Q: What surface of the target, a putative nickel-responsive regulator from Halomonadaceae, does the minibinder cover?
Target: MQRVTITLDDELLEAIDERVRSHNYQGRSEAMRDLLRTGLLDSRQQQPGTSRHCMATLSWVFDHGTRDLAQRLSHLFHVHHALIHTTLEVPLDHDHSLSVAVLKGESQRVHALTERVISERGVRHGRAFMVPIDPDIEEHLHGDQIEPHTHWRVRDS
Starting binder: GIKETVTKIKDDIVSIKLSESYEYEGEELTASATEIVEKNKDGKFEVPQSLINNALLAMSIAKELHN

Predicted starting complex, target first:
């Protein structure tokens, strides 16, 4: 275990102390290690991993007042249908909906699609959560024949 | 009621949308879910149970927010 010294502004330190109290940490060091671990994991999950394939959730707020946004997103999803599993739309108020899409496919293509949607004019609060997956081909004996079967596994990074 | 909209992507692939519209404060709002569906072995496009569940979830949340 290595010791590190950092300088924090007062507002940030108070936020850490509040978290120590609210989450029953043993002290500042434990709270900070947990926050750093979580932040590193969150950063990775917004980027494609080294895996060839991924599953992802993409969420955003859809502004119904933006010209042609529904048509532009519909066209984008039509073109990239092979990456789309499902979408869901819940109206929040008269002008906004929460939209969610579940995506699966080649990691770079899924990432590019998420970036394209997040950058659209009228899309607000866009977030992608990407999970790398790998095929695991197992051979199974069926009678006296060996047959491969593909199983998808979550990759640890 | 719940509306079903089927959009052709290819001969063997469609997009199925389940939606429900309702009035809230003088305006029409719509909750929906969509899924990409391939033909089954019988040559039919069946509405997946996952799509039904997701549509009902979206509709339930929307009604809770606006009741």
């Amino acid at each position: 275990m290595q010791r590190v010294t950092i300088t924090l502004d007062d507002e940030l330190l108070e936020a850490i102390d509040e978290r120590v109290r609210s989450h029953n940490y043993q002290g500042r060091s434990e709270a900070m290690r947990d926050l750093l671990r979580t932040g590193l994991l969150d950063s990775r999950q917004q980027q494609p991993g080294t895996s060839r394939h991924c599953m992802a959730t993409l969420s955003w707020v859809f502004d119904h007042g933006t010209r042609d946004l529904a048509q532009r997103l519909s066209h984008l999803f039509h073109v990239h249908h092979a990456l789309i599993h499902t979408t869901l739309e819940v109206p929040l108020d008269h002008d906004h909906s929460l939209s969610v899409a579940v995506l699966k496919g080649e990691s770079q293509r899924v990432h590019a699609l998420t970036e394209r949607v997040i950058s659209e004019r009228g899309v607000r609060h866009g977030r992608a959560f990407m999970v790398p997956i790998d095929p695991d081909i197992e051979e199974h004996l069926h009678g006296d024949q060996i047959e491969p079967h593909t199983h998808w596994r979550v990759r640890d990074s | 009621g719940i509306k079903e909209t089927v959009t052709k992507i290819k001969d063997d692939i469609v997009s199925i949308k389940l939606s429900e519209s309702y009035e809230y404060e003088g305006e029409e709002l719509t909750a929906s879910a969509t899924e990409i569906v391939e033909k089954n072995k019988d040559g039919k496009f069946e509405v997946p149970q996952s799509l039904i569940n997701n549509a009902l979830l979206a509709m339930s949340i929307a009604k809770e927010l606006h009741n």

A: It covers an exposed strand, His85 to Asp93, the flanking Ile84 and His94, and the helical His81. The binder's third strand pairs with the target's, while its helix lies against the target's Leu88, Val90 and Pro91. All structures and binding outcomes here are computed rather than measured.

Q: How would T34G+E35Q, in that third strand, change the interaction?

A: It is predicted to strengthen it, so this mutant becomes the template. Gly34 keeps the pairing with the target's Thr87, and a further backbone hydrogen bond shifts from Thr86 to Thr87. Gln35 rests against the target's His85, which glutamate only grazed. Either mutation could be responsible.

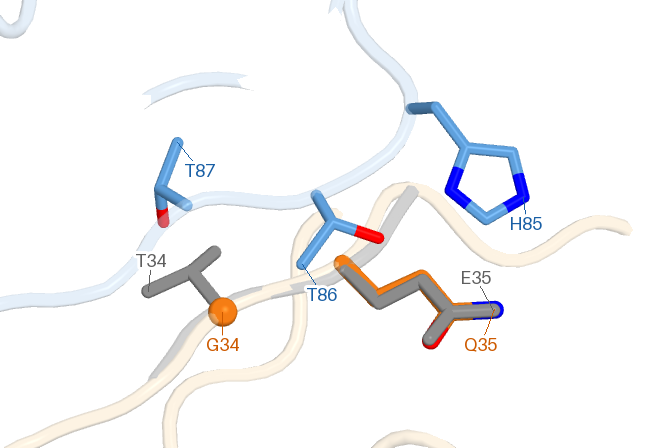
T34G+E35Q beside His85, Thr86 and Thr87, with old side chains gray, new ones orange and target residues blue. Only one of the repeated predictions is pictured each time, with dashes for its possible hydrogen bonds; a bond that most other predictions lack is treated as absent in the text.

Q: What does E27Q+H66V do to affinity?

A: Predicted affinity falls sharply, with no reliable complex emerging. In the template, Glu27 hydrogen-bonds to the target's His94, and the helix's His66 touches Pro91 and Leu92, bonding to the latter's backbone. A valine side chain cannot make that bond, though either mutation could be at fault.

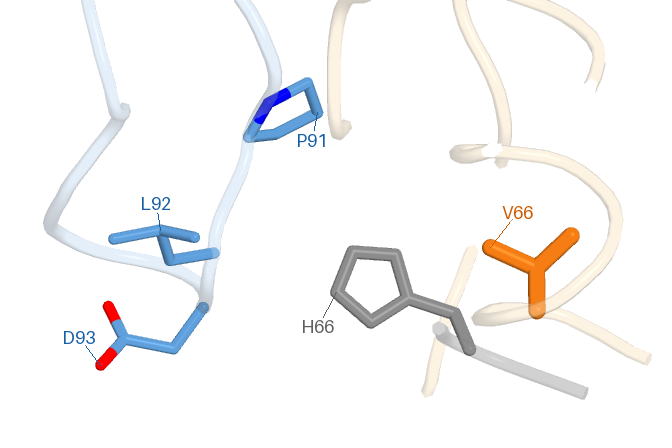
H66V overlaid on the template's pose, near the target's Pro91, Leu92 and Asp93.

Q: Is I9T+T30I stronger or weaker?

A: Much weaker, as modelled. In the first strand, Ile9 meets the target's His78 and His81; the smaller threonine retains only His81. Ile30 adds little, and contacts with the target's Ile84, His85 and Pro91 disappear elsewhere, suggesting a looser fit.

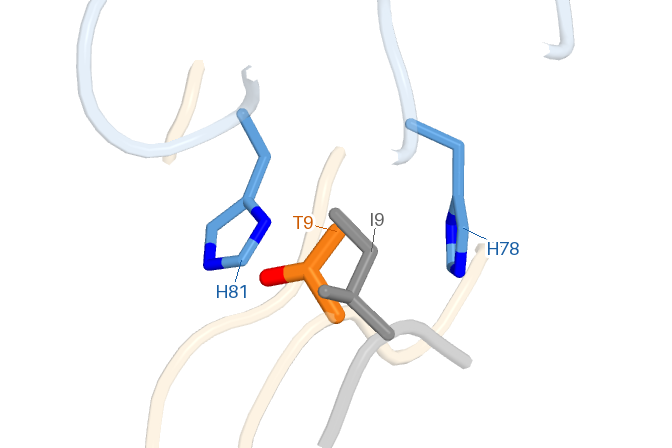
I9T beside the target's His78 and His81.

Q: Does E27Q+M59I make a better binder?

A: Yes, by prediction, and both mutations join the template. Gln27 preserves glutamate's packing and hydrogen bond with the target's His94, while helix position 59 has no lasting target contact before or after. The contacts don't explain the gain, but glutamine's acceptance here casts suspicion on H66V in the earlier pair.

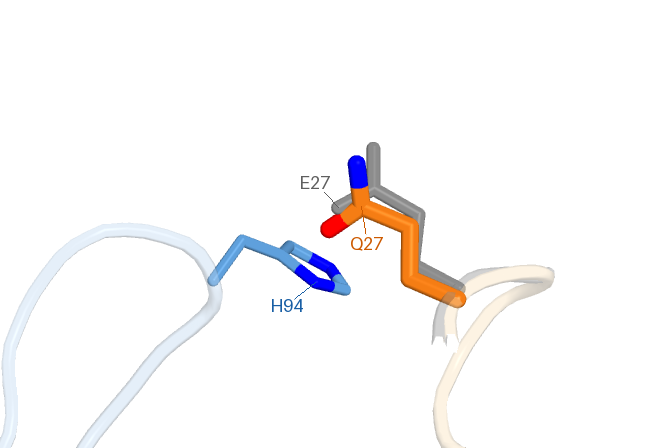
E27Q beside the target's His94.

Q: How would Y24W+L29M+E46P change the interaction?

A: It is expected to strengthen it, giving a new template. In the second strand, Tyr24 only brushed the target's His94; Trp24 lies against Asp93 and His94, with a backbone hydrogen bond to the latter. Met29 keeps leucine's contacts with Pro91 and His94, and loop position 46 stays off the interface. The broader ring plausibly helps, but it isn't tested alone.

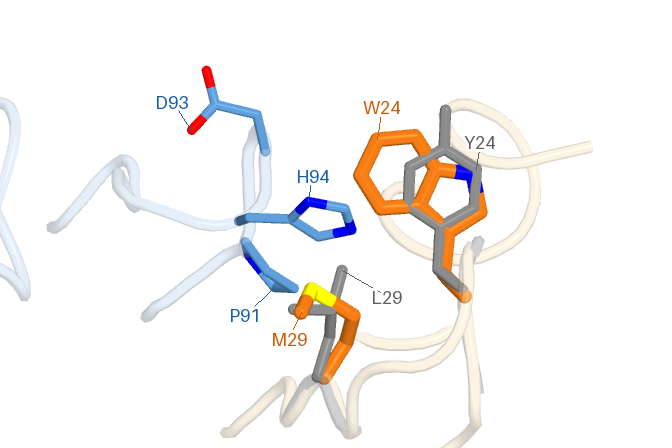
Y24W and L29M near the target's Pro91, Asp93 and His94.

Q: What effect does A33G+L65F+H66R have on affinity?

A: Computed affinity drops steeply. Position 33 stays marginal, and Phe65 meets the target's Leu92 as leucine did. Arg66, however, gives up histidine's contact with Pro91 and its bond to the Leu92 backbone, and the binder's Ala62 also leaves Pro91. Histidine may fit here in a way the longer arginine cannot.

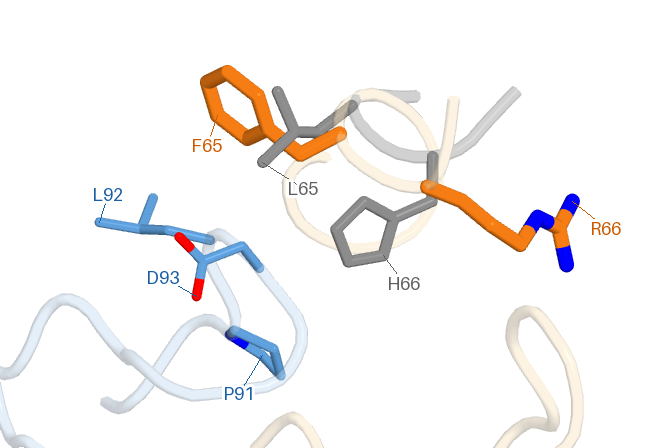
L65F and H66R near the target's Pro91, Leu92 and Asp93.

Q: Stronger or weaker for A31I+S32A?

A: Far weaker, the predictions say. Ile31 reaches the target's Pro91 more fully than alanine did, and Ala32 maintains the backbone pairing with Glu89. Yet the binder's Ala58 and Ala62 lose Leu88 and Pro91, and its Glu25 loses His94. Added bulk on the strand may displace the helix.

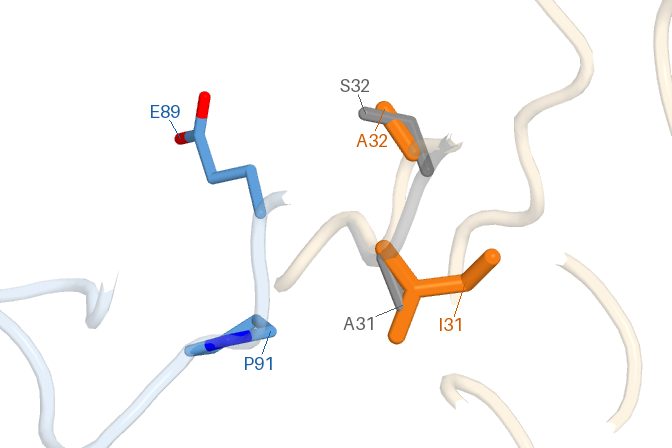
A31I+S32A beside the target's Glu89 and Pro91.

Q: Does I9E+Q27S+M29Q improve the binder?

A: No, it is predicted to be much worse, with no trustworthy placement. The template's Ile9 contacts the target's His81, Gln27 contacts His94, and Met29 spans Pro91 and His94. Shorter or more polar replacements probably cover these rings poorly.

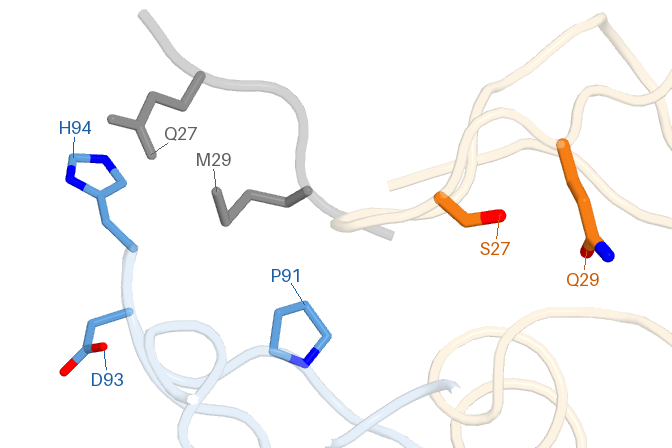
Q27S and M29Q overlaid on the template's pose, near the target's Pro91, Asp93 and His94.

Q: How would M29K+G34N alter the interaction?

A: It is predicted to weaken it greatly. Lys29 keeps the target's Pro91 but trades methionine's packing on His94 for hydrogen bonds to the Asp93 and His94 backbone. Asn34 still pairs with Thr87, but its other bond reverts to Thr86. The binder's Trp24 loses its hydrogen bond, and Ala58 and Ala62 lose their contacts. The new polar bonds apparently don't compensate.

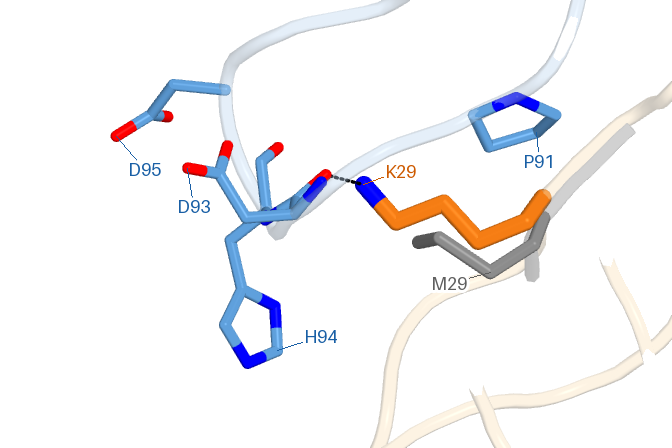
M29K near the target's Pro91, Asp93, His94 and Asp95.

Q: How does Y22I+T30A+A58P affect affinity?

A: Modelled affinity decreases a great deal. Ile22 loses tyrosine's faint touch on the target's Pro91, and position 30 remains peripheral. Pro58 still meets Leu88, but proline lacks the amide hydrogen a helix needs. Distortion could explain why the binder's Leu65 leaves Leu92 and His66 switches its hydrogen bond to Pro91.

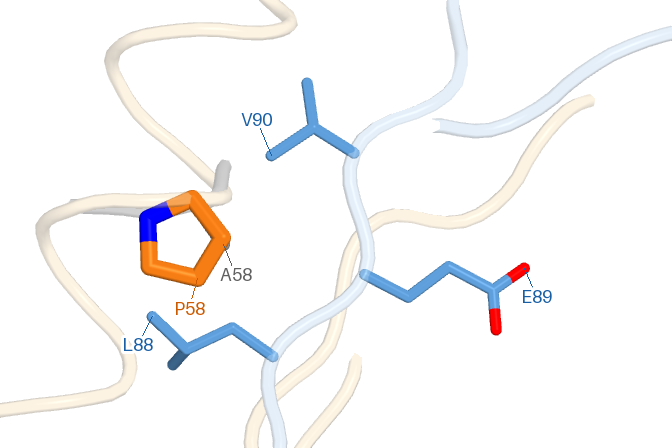
A58P beside the target's Leu88, Glu89 and Val90.

Q: Which word fits K10N+L65M, stronger or weaker?

A: Weaker, by prediction. Position 10 only skims the target's His81 either way, Met65 meets Leu92 as leucine did, and the binder's Gln27 even gains a bond to the His94 backbone. The contacts leave this decline unexplained.

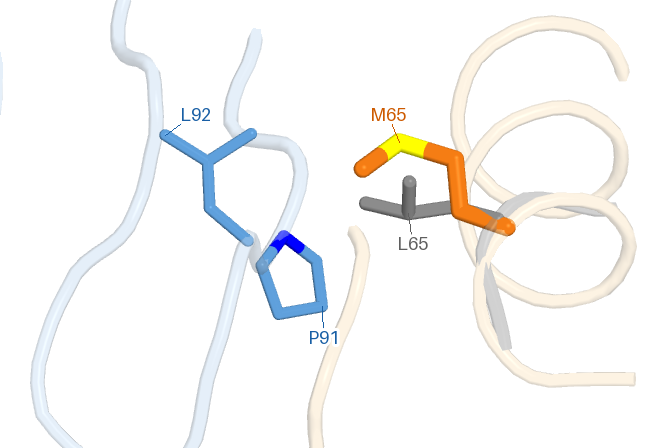
L65M near the target's Pro91 and Leu92.

Q: Is the binder better with W24S+Q27K+A58F?

A: No, it is computed to be far worse, without a dependable complex. Serine cannot match Trp24's coverage of the target's Asp93 and His94, and lysine brings charge to Gln27's place beside His94. Phenylalanine may also crowd Leu88, where alanine fits. Any of these could contribute.

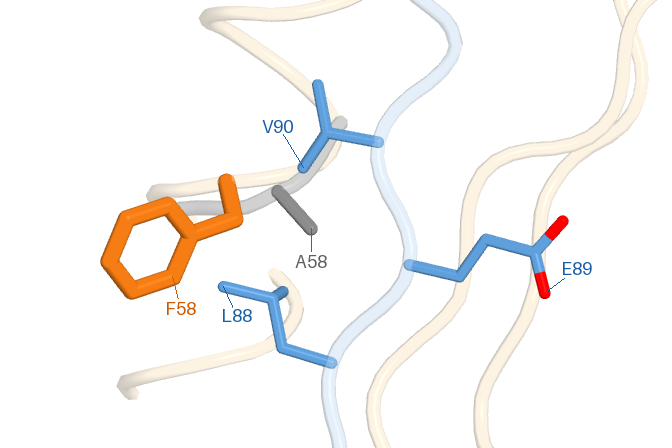
A58F overlaid on the template's pose, beside the target's Leu88, Glu89 and Val90.

Q: What would I61V+A62K do to the interaction?

A: It is expected to weaken it severely. Val61 retains isoleucine's contact with the target's Val90, but Lys62 loses alanine's with Pro91, and the binder's Ala58 leaves Leu88. Despite gains along the strand and loop, a long, charged side chain seems to keep the helix from settling.

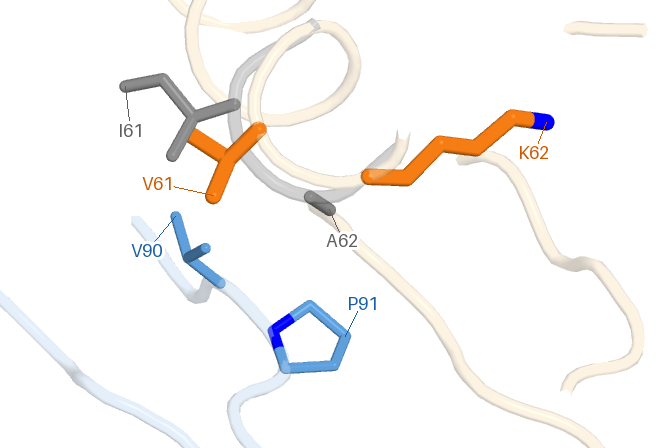
I61V+A62K beside the target's Val90 and Pro91.

Q: What happens to affinity with K10R+I36K?

A: Predicted affinity is much lower. Arg10 loses lysine's slight contact with the target's His81. Lys36 bonds to the backbones of Ala82 and His85 but abandons isoleucine's packing against Ile84, suggesting that nonpolar contact is worth more at this end of the strand.

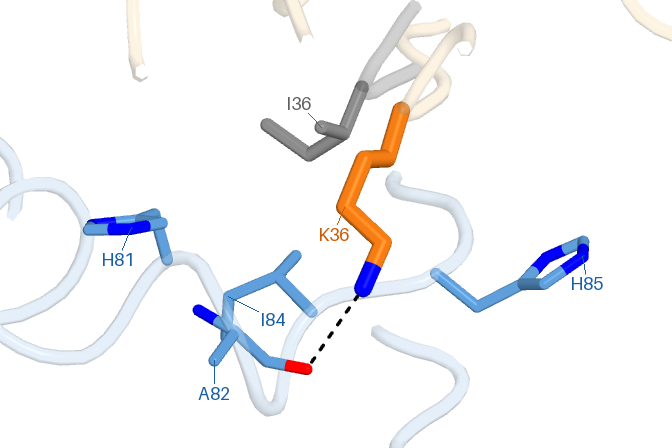
I36K among the target's His81, Ala82, Ile84 and His85.

Q: Does Q27H+N54S+A62K come out stronger or weaker?

A: Far weaker in the predictions, which find no convincing arrangement. The mutations replace Gln27 at the target's His94, Asn54 on the fringe of Thr86 and Leu88, and Ala62 at Pro91. Lys62 recurring in a large decline makes it a suspect, though it is never isolated.

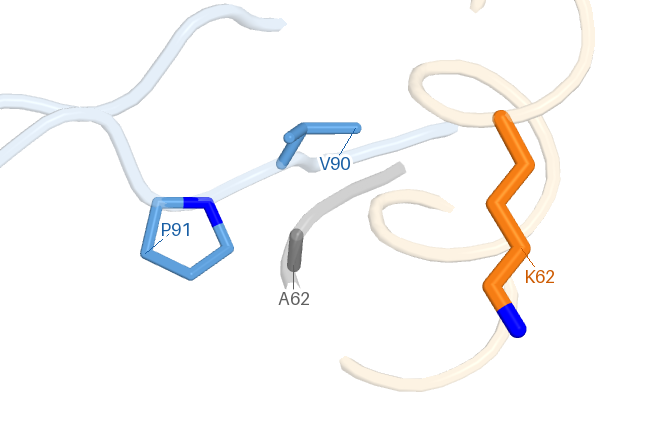
A62K overlaid on the template's pose, beside the target's Val90 and Pro91.

Q: Does A31T+G34L make a better binder?

A: No, a much worse one, as modelled. Thr31 gains packing on the target's Pro91 and a bond to the Glu89 backbone, but the binder's Ala62 loses Pro91, as it did with Ile31. Leu34 pairs with Thr87 and bonds to Thr86, like threonine and asparagine before it. Both positions may simply have little room.

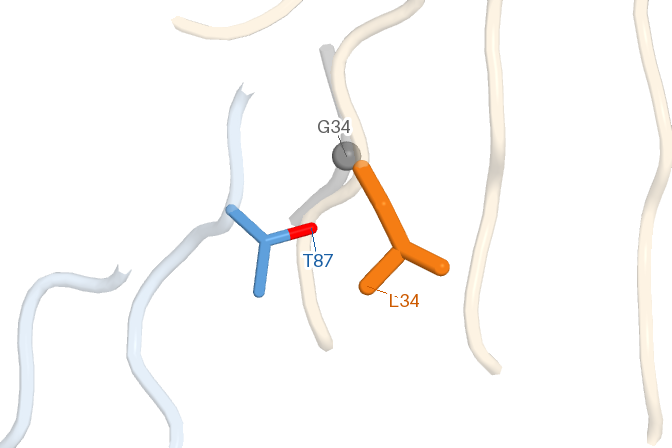
G34L beside the target's Thr87.

Q: Which design is best overall?

A: The template carrying Y24W+E27Q+L29M+T34G+E35Q+E46P+M59I has a confidently modelled interface and is predicted to bind far better than the starting design.
Final binder: GIKETVTKIKDDIVSIKLSESYEWEGQEMTASAGQIVEKNKDGKFPVPQSLINNALLAISIAKELHN

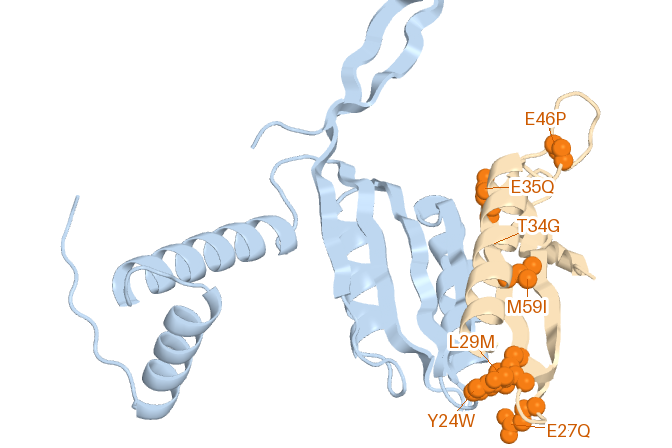
The final complex, with the target pale blue, the binder pale orange and side chains that differ from the start as orange spheres.

Q: What does this target want from a binder?

A: The predictions favor backbone pairing from binder positions 32 and 34 to the target's Glu89 and Thr87, with alanine at 31 and glycine at 34. On the helix, they favor small Ala58 and Ala62 against Leu88 and Pro91, nonpolar Ile61 and Leu65 against Val90 and Leu92, and His66 bonding to the Leu92 backbone. The binder's Trp24, Glu25, Gln27 and Met29 surround His94, while Ile9 and Ile36 cover His81 and Ile84.

They disfavor bulk at the small positions, proline within the helix, and charged or polar replacements for nonpolar contacts, even when these add hydrogen bonds. Since every mutant combines mutations, each single-position preference remains an inference.